# Fitting a nanobody to the strands of an Hsp20 protein

How do you grip a protein surface that offers so little to hold? This site, on an Hsp20/alpha crystallin family protein from Rhodobacterales, was made largely of strands rich in glycine, alanine and serine. Such small residues leave a binder to work with modest nonpolar patches, hydroxyl groups and exposed backbone.

Target sequence: MKDEAELCRDWVEIHEESGGDVMVFRPSSDILPPSRRVRRRLELASSGAATGKAAGPNDAPVAESAGSWSREGRTLHVALPGWSGDYDISELTDDRLVLKKR

Starting nanobody: QVQLQESGGGLVQAGGSLRLSCAASGRTSSLIMEGWFRQAPGKEREFVTAIFVSGGYTNYADSVKGRFTISRDNAKNTAYLQMNSLKPEDTAVYYCAGIIYIDRSTGDAKMYWGQGTQVTVSS

This is the structural model for those sequences.
């Protein structure tokens, strides 16, 4: 699906724009604002595989996790440590993804 | 704590079939997903398939789509992987995986792995 191709990307969380149940992401290919620590990433593959990457404590390597995702309309179902839940896709464009945790 | 018990691996000729099972036991009430990953010698562990406990949504790696089918018996807390039209490149250790909520409000969850079962497909 055309919408599926836009969703199947390596997404980088923009914590400065996130808050409460709302999470804002930009593609990893974008030039991103500086951050003192590694930003969280959510990679959604067309196979339904999901990969999460988060900053490790202090100077530790980025923690990686594996799981799966599925989409039903504007609902995103994620089973992935640190990211698990059902989300509403509030925005999806070629440079922006906004999820709201249900 | 959850335990995952895999079974059903073995040696089969190309074009043959195998059925893997993954029985979940312990604190399974918050199980979100079961699935399989596989690891061939010298390669990274890779996603094969998953099924969501709620809704029954299924996903498949492109390399197995149309040949493999995942299903779940909720009464037995057991996932099944039917593998048809097996190819030598399907040879790997297959690991059952399960993801269980620790805290639903935060999305905190933990992944549990089975011990792995060898699948060998000969030419």
């Amino acid at each position: 699906m055309k919408d599926e191709a836009e969703l199947c990307r390596d997404w980088v969380e923009i914590h400065e724009e996130s808050g409460g149940d709302v999470m804002v992401f930009r593609p990893s290919s974008d030039i991103l604002p500086p951050s003192r620590r590694v930003r969280r990433r959510l990679e959604l593959a067309s196979s339904g595989a999901a990969t999460g990457k988060a900053a490790g404590p202090n100077d530790a390597p980025v923690a990686e996790s594996a799981g799966s995702w599925s989409r039903e309309g504007r609902t995103l179902h994620v089973a992935l440590p640190g990211w698990s839940g059902d989300y509403d896709i509030s925005e999806l464009t070629d440079d922006r993804l906004v999820l709201k945790k249900r | 704590q959850v335990q995952l018990q895999e079974s059903g691996g073995g040696l089969v000729q190309a074009g043959g079939s195998l059925r893997l099972s993954c029985a979940a036991s312990g604190r399974t009430s918050s199980l979100i997903m079961e699935g399989w990953f596989r690891q061939a010698p010298g390669k990274e562990r890779e996603f094969v398939t998953a099924i969501f406990v709620s809704g029954g949504y299924t996903n498949y790696a492109d390399s197995v789509k149309g040949r493999f089918t995942i299903s779940r018996d909720n009464a037995k807390n057991t996932a099944y992987l039917q593998m048809n039209s097996l190819k030598p490149e399907d040879t790997a250790v297959y690991y059952c995986a399960g993801i269980i909520y620790i805290d639903r409000s935060t999305g905190d969850a933990k992944m549990y792995w089975g011990q792995g079962t060898q699948v060998t497909v000969s030419s």

Both chains are numbered sequentially, so the nanobody's positions follow no antibody numbering scheme. All structures and binding outcomes here were computed, and none was measured.

In the starting model, the binder's Ile32, Met33 and Ile99 gathered around the target's Ala79, while its Phe37 and Met111 met Ala66. From the binder's CDR2, Phe52 lay across the target's Ser68, Trp69 and neighboring residues, and Asn59 hydrogen-bonded to Ser68 and the Trp69 backbone. A script chose the replacements, making each trial on the current lead, the best design up to that point.

## Trial 1: Ser30→Gly/Glu34→Met/Met111→Leu

This triple replacement ranked better than the start and became the current lead. The binder's CDR1 positions 30 and 34 had no lasting hold on the target before or after, and Leu111 in CDR3 rested against the target's Ala66 as methionine had. The binder's Phe47 gained contact with Ser68, and its Phe52 with Ser70. Leucine is less flexible than methionine and may have settled more readily, but no single replacement could be credited.

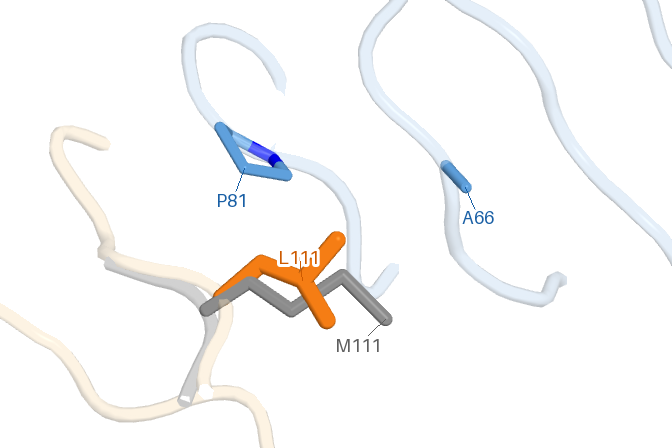
Met111→Leu beside the target's Ala66 and Pro81, with the old side chain gray, the new one orange and target residues blue. Each close-up shows one of several predicted models, with close polar atoms joined by dashes; only those that persist from model to model count as bonds in the text.

## Trial 2: Tyr101→Gly

Predicted affinity was about the same with Tyr101→Gly, so the lead kept tyrosine. This CDR3 ring had leaned on the target's Ser84, and glycine made no consistent contact in its place. Losing a whole aromatic side chain so cheaply suggested that it had contributed little.

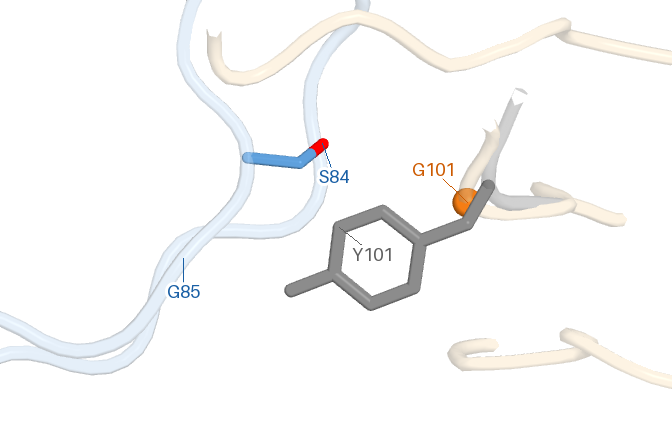
Tyr101→Gly near the target's Ser84 and Gly85.

## Trial 3: Leu111→Phe

The Leu111→Phe variant ranked far worse and was dropped. Both side chains touched the target's Ala66, so the contacts alone did not explain the fall. A rigid ring may have been harder to accommodate there than leucine's compact fork.

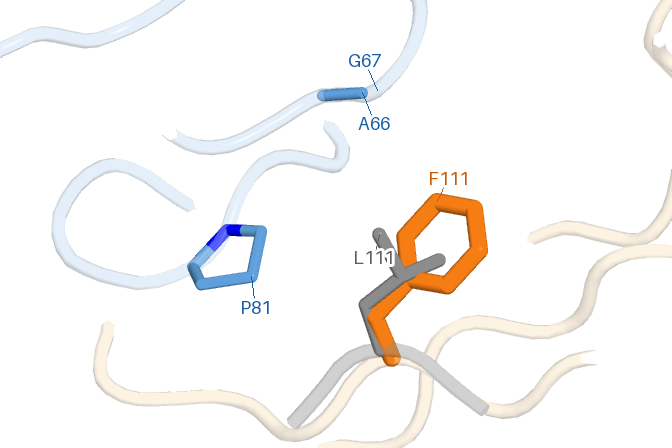
Leu111→Phe with the target's Ala66, Gly67 and Pro81.

## Trial 4: Tyr57→Trp

Tyr57→Trp, in CDR2, left the ranking essentially unchanged and was not adopted. Tryptophan still met the target's Ser70 and His77 but gave up tyrosine's contact and hydrogen bond with Glu72. Elsewhere, the binder's Phe47 lost Ser68, and a backbone hydrogen bond to the target's Lys101 passed from the binder's Ser105 to Thr106. The Glu72 bond appeared dispensable.

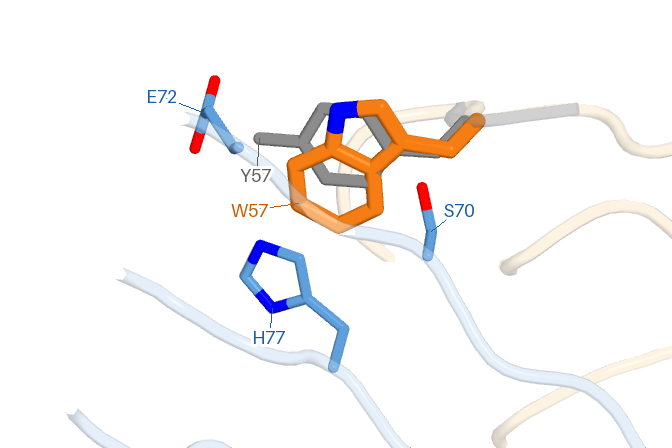
Tyr57→Trp alongside the target's Ser70, Glu72 and His77.

## Trial 5: Leu111→Asn

With Leu111→Asn, predicted affinity was lower, and leucine stayed. Asparagine traded nonpolar contact with the target's Ala66 for a hydrogen bond to its backbone and also touched Pro81, while the binder's Phe47 lost Ser68. An amide must shed water to enter an interface, and the new bond probably did not repay that cost.

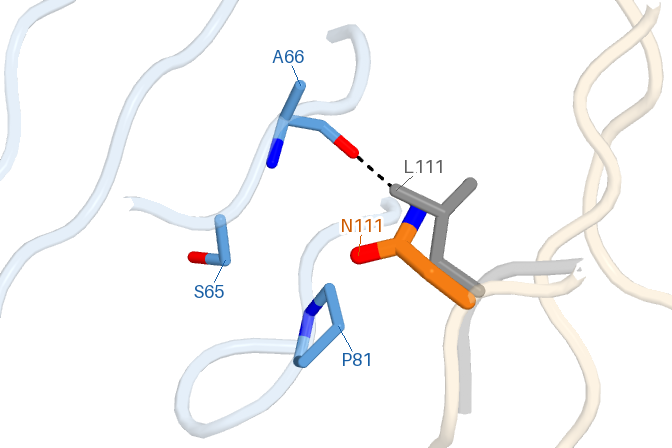
Leu111→Asn near the target's Ser65, Ala66 and Pro81.

## Trial 6: Ala109→Ser

Ala109→Ser ranked better and was carried forward. The CDR3 alanine had only grazed the target's Pro81, Gly82 and Ser84, whereas serine hydrogen-bonded to Ser84. The gain came despite the loss of backbone hydrogen bonds from the binder's Ser105 to the target's Lys101 and from its Gly107 to Ser84. A hydroxyl seemed to suit this loop, supplying a polar partner with little added bulk.

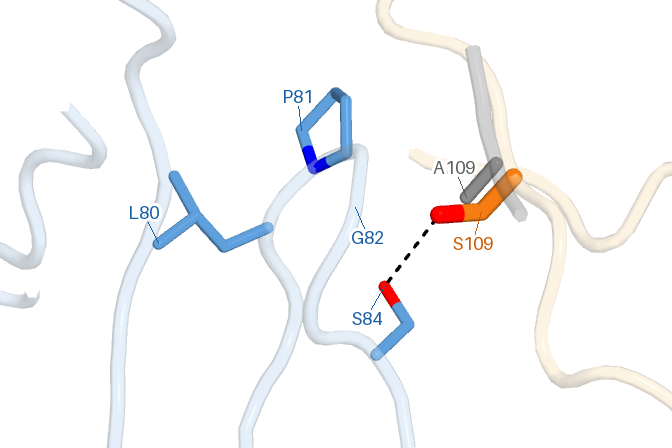
Ala109→Ser beside the target's Leu80, Pro81, Gly82 and Ser84.

## Trial 7: Leu111→Ile

The Leu111→Ile design ranked level with the current lead, which stayed as it was. Leucine by now touched both Ala66 and Pro81 on the target, and isoleucine did likewise. With size and nonpolar character preserved, the position of the branch apparently mattered little.

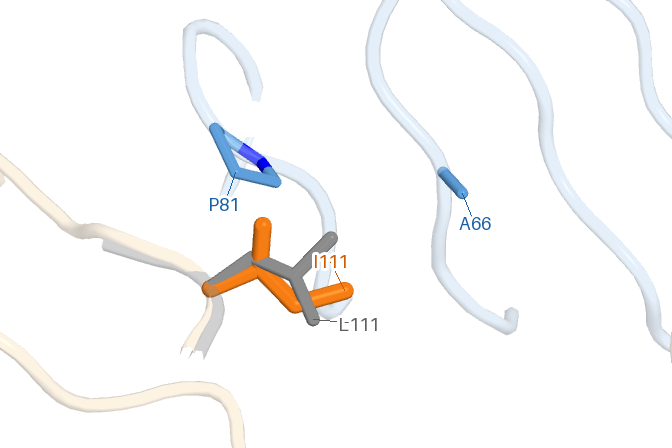
Leu111→Ile with the target's Ala66 and Pro81.

## Trial 8: Ser109→Trp

Predicted affinity was far lower after Ser109→Trp, and serine remained. The variant could not be placed reliably on the target, leaving its contacts unknown. Tryptophan removed the hydroxyl that had bonded to the target's Ser84, and its large ring system plausibly crowded that loop.

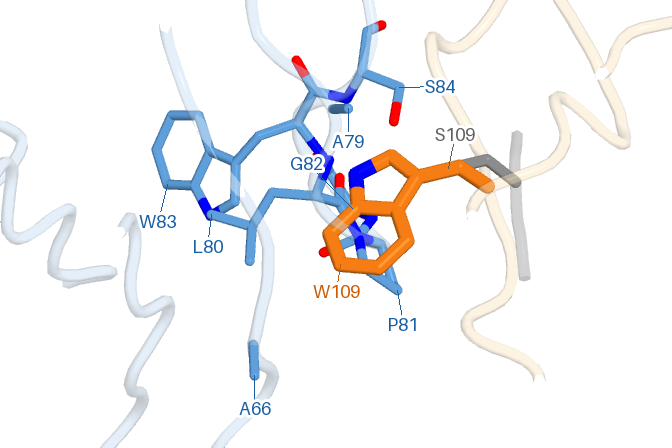
Ser109→Trp laid onto the earlier design's pose, near the target's loop from Leu80 to Ser84.

## Trial 9: Gly107→Lys/Leu111→Arg

Together, these CDR3 replacements ranked far worse, and neither was kept. The binder's Gly107 had brushed the target's Ser84 and Lys101, and its Leu111 had covered Ala66 and Pro81, but the variant had no dependable binding geometry. Arginine brought charge to a nonpolar patch, and the new lysine might have been repelled by the target's Lys101. Either could have been responsible.

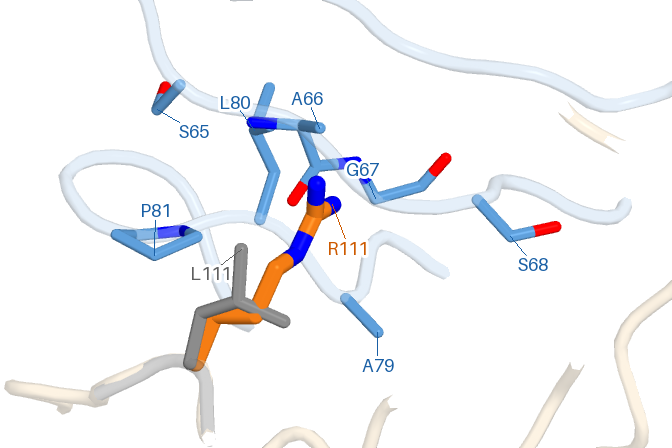
Leu111→Arg laid onto the earlier design's pose, among target residues including Ala66, Ala79 and Pro81.

## Trial 10: Gly56→Phe/Tyr57→Gly

Gly56→Phe/Tyr57→Gly ranked better, and the pair joined the current lead. In effect, an aromatic ring moved back one place along CDR2. Tyr57 had touched the target's Ser70, Glu72 and His77, while Gly56 had held nothing steadily. Now Gly57 was the disengaged one, and Phe56 lay against His77 with its backbone hydrogen-bonded to Ser70. The binder's Met33 also reached Gly67.

Glycine's flexibility may have let the loop present both ring and backbone more favorably, though neither replacement was tried alone.

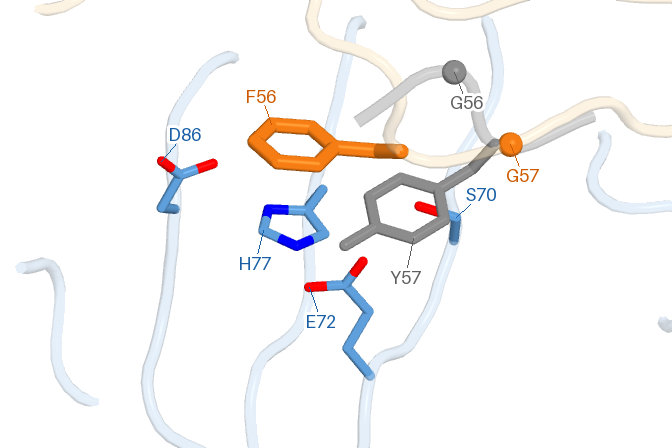
Gly56→Phe/Tyr57→Gly near the target's Ser70, Glu72, His77 and Asp86.

## Trial 11: Tyr101→Ser

Tyr101→Ser made no appreciable difference to predicted affinity, and tyrosine was retained. Serine gave up the ring's contact with the target's Ser84 and found no stable substitute. As with glycine earlier, the result implied that little depended on this side chain.

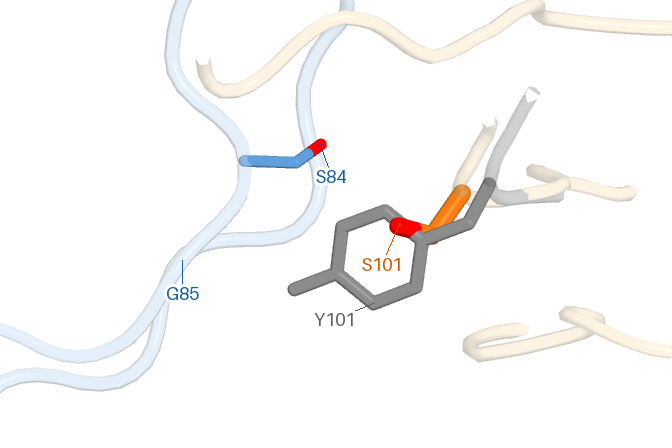
Tyr101→Ser beside the target's Ser84 and Gly85.

## Trial 12: Leu111→Trp

Replacing Leu111 with tryptophan gave a far worse ranking, so the lead was unchanged. Tryptophan kept the target's Ala66 and Pro81, added Gly67 and hydrogen-bonded to the Ala66 backbone. However, the binder's Met33 lost Gly67 and its Phe47 lost Ser47. The bulky ring may have won its contacts by disturbing the wider fit, consistent with the poor showing of phenylalanine here.

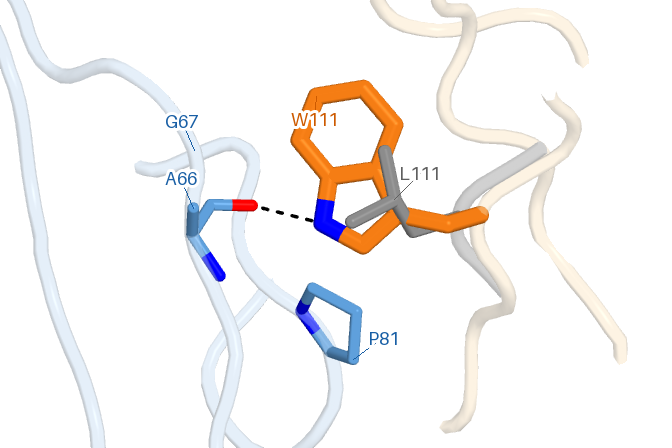
Leu111→Trp with the target's Ala66, Gly67 and Pro81.

## Trial 13: Phe52→Tyr

Phe52→Tyr added only a hydroxyl, yet predicted affinity was much lower and the variant was set aside. Phenylalanine had spanned the target's Ser68, Trp69, Ser70, His77 and Ala79. Tyrosine formed hydrogen bonds to the backbone of Ser68 and Trp69 but let go of Ser70 and His77. The binder also lost Phe56's backbone bond to Ser70 and Met33's contact with Gly67. Satisfying the hydroxyl probably pulled the ring, and its loop, out of position.

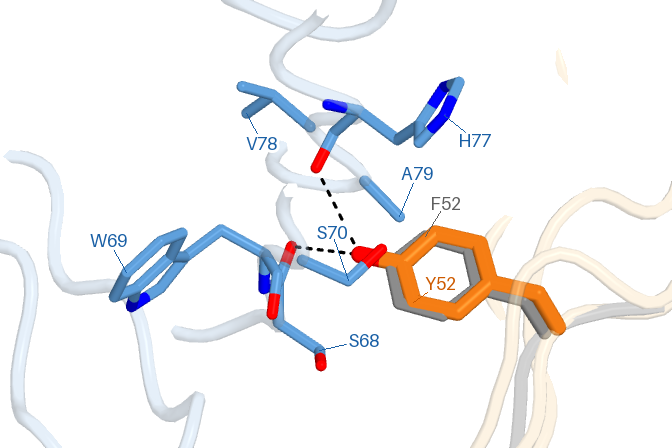
Phe52→Tyr over the target's Ser68, Trp69, Ser70, His77, Val78 and Ala79.

## Trial 14: Met33→Phe

The design with Met33→Phe ranked worse and went no further. Both CDR1 side chains touched the target's Gly67, Ser68 and Ala79, so the contacts offered no explanation. Flexible methionine may simply have followed this surface more closely than a ring could.

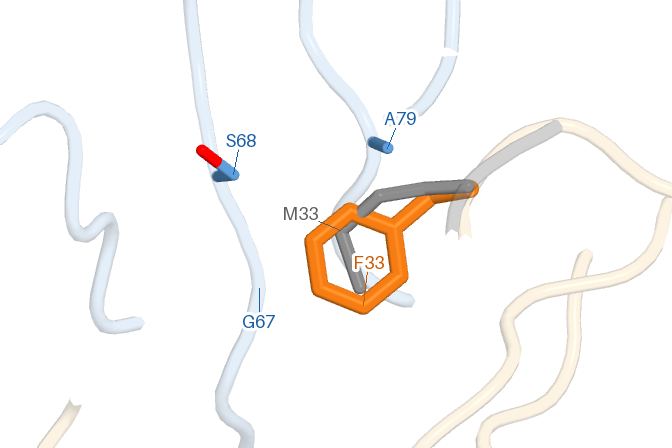
Met33→Phe against the target's Gly67, Ser68 and Ala79.

## Trial 15: Phe52→His/Phe56→Gln/Gly107→Val

This combination ranked far worse than the current lead and was discarded. Its position on the target was too uncertain to assign contacts. The CDR2 phenylalanines that had met the target's His77 both became polar, while valine restricted CDR3 near the target's Ser84 and Lys101. Loss of nonpolar coverage was a plausible cause, but the effects could not be separated.

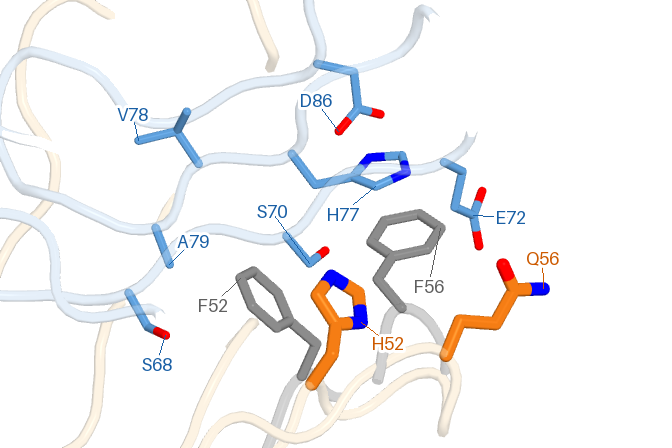
Phe52→His/Phe56→Gln laid onto the earlier design's pose, near target residues including Ser68, Ser70, His77 and Ala79.

## Trial 16: Phe52→Pro/Gly107→Ser/Ser109→Tyr

Predicted affinity was far lower for this set, and none of it was carried forward. No trustworthy arrangement of the complex emerged. Proline removed the ring spanning the target's strands, serine replaced a flexible CDR3 glycine, and tyrosine put bulk where the binder's Ser109 had bonded to Ser84. The result agreed with the earlier losses at positions 52 and 109 without isolating either.

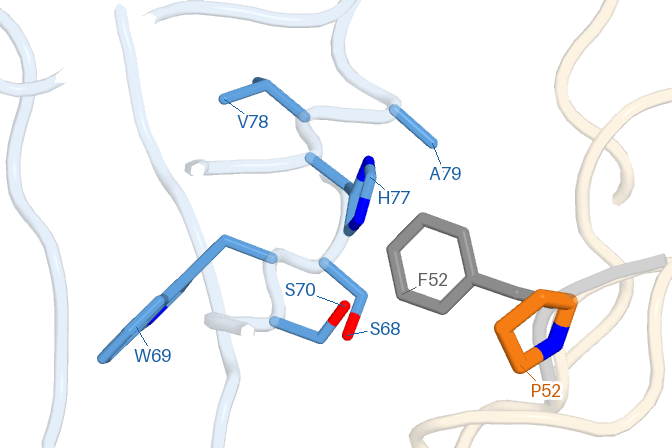
Phe52→Pro laid onto the earlier design's pose, by the target's Ser68 to Ser70 and His77 to Ala79.

## Trial 17: Phe56→Met/Asn59→Glu/Gly107→Asn

These replacements ranked far worse, leaving the current lead in place. The model did not settle on a credible way for the variant to bind. The binder's Asn59 had touched the target's Gly48 and hydrogen-bonded to Ser68 and the Trp69 backbone, and charged glutamate cannot donate hydrogen bonds as an amide does. That may have mattered, but so might losing the Phe56 ring beside His77 or the glycine in CDR3.

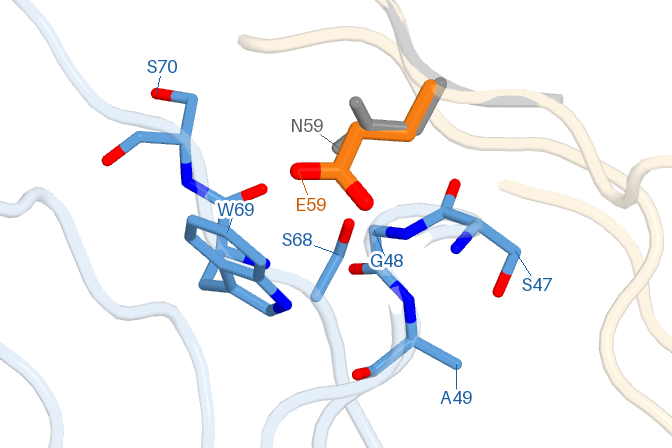
Asn59→Glu laid onto the earlier design's pose, near the target's Ser47 to Ala49 and Ser68 to Ser70.

## The final design

The best design overall came from trial 10 and carried Ser30→Gly/Glu34→Met/Gly56→Phe/Tyr57→Gly/Ala109→Ser/Met111→Leu. It ranked far better than the start, and its interface was predicted with confidence.

Final sequence: QVQLQESGGGLVQAGGSLRLSCAASGRTSGLIMMGWFRQAPGKEREFVTAIFVSGFGTNYADSVKGRFTISRDNAKNTAYLQMNSLKPEDTAVYYCAGIIYIDRSTGDSKLYWGQGTQVTVSS

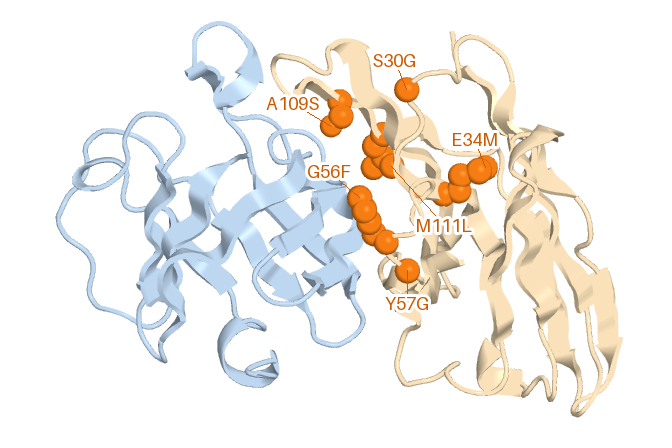
The whole final complex, with the target pale blue, the binder pale orange and side chains that differ from the start as orange spheres.

## What this target wants from a binder

The predictions favored closely fitted nonpolar side chains over the target's small residues. On the binder, that meant phenylalanine at 52 across the strands, methionine at 33 over Gly67, Ser68 and Ala79, and leucine or isoleucine at 111 against Ala66 and Pro81. Phe56 beside the target's His77 was favored as a pair with Gly57. The binder's Ile32, Phe37, Phe47 and Ile99 completed the nonpolar surface, though they were never varied.

Among polar groups, the models favored a small serine at binder position 109 to meet the target's Ser84. Asn59 kept its hydrogen bonds to Ser68 and the Trp69 backbone, but was never tested alone. Binder position 101 tolerated much smaller residues.

The predictions argued against rings at binder positions 33 and 111, bulk at 109, and even an added hydroxyl at 52. Replacing Gly107 remained suspect but unresolved, since it always came with other changes. New hydrogen bonds to the target's backbone from side chains at 52 and 111 all accompanied lower predicted affinity, so preserving the nonpolar fit appeared to matter more than adding a bond.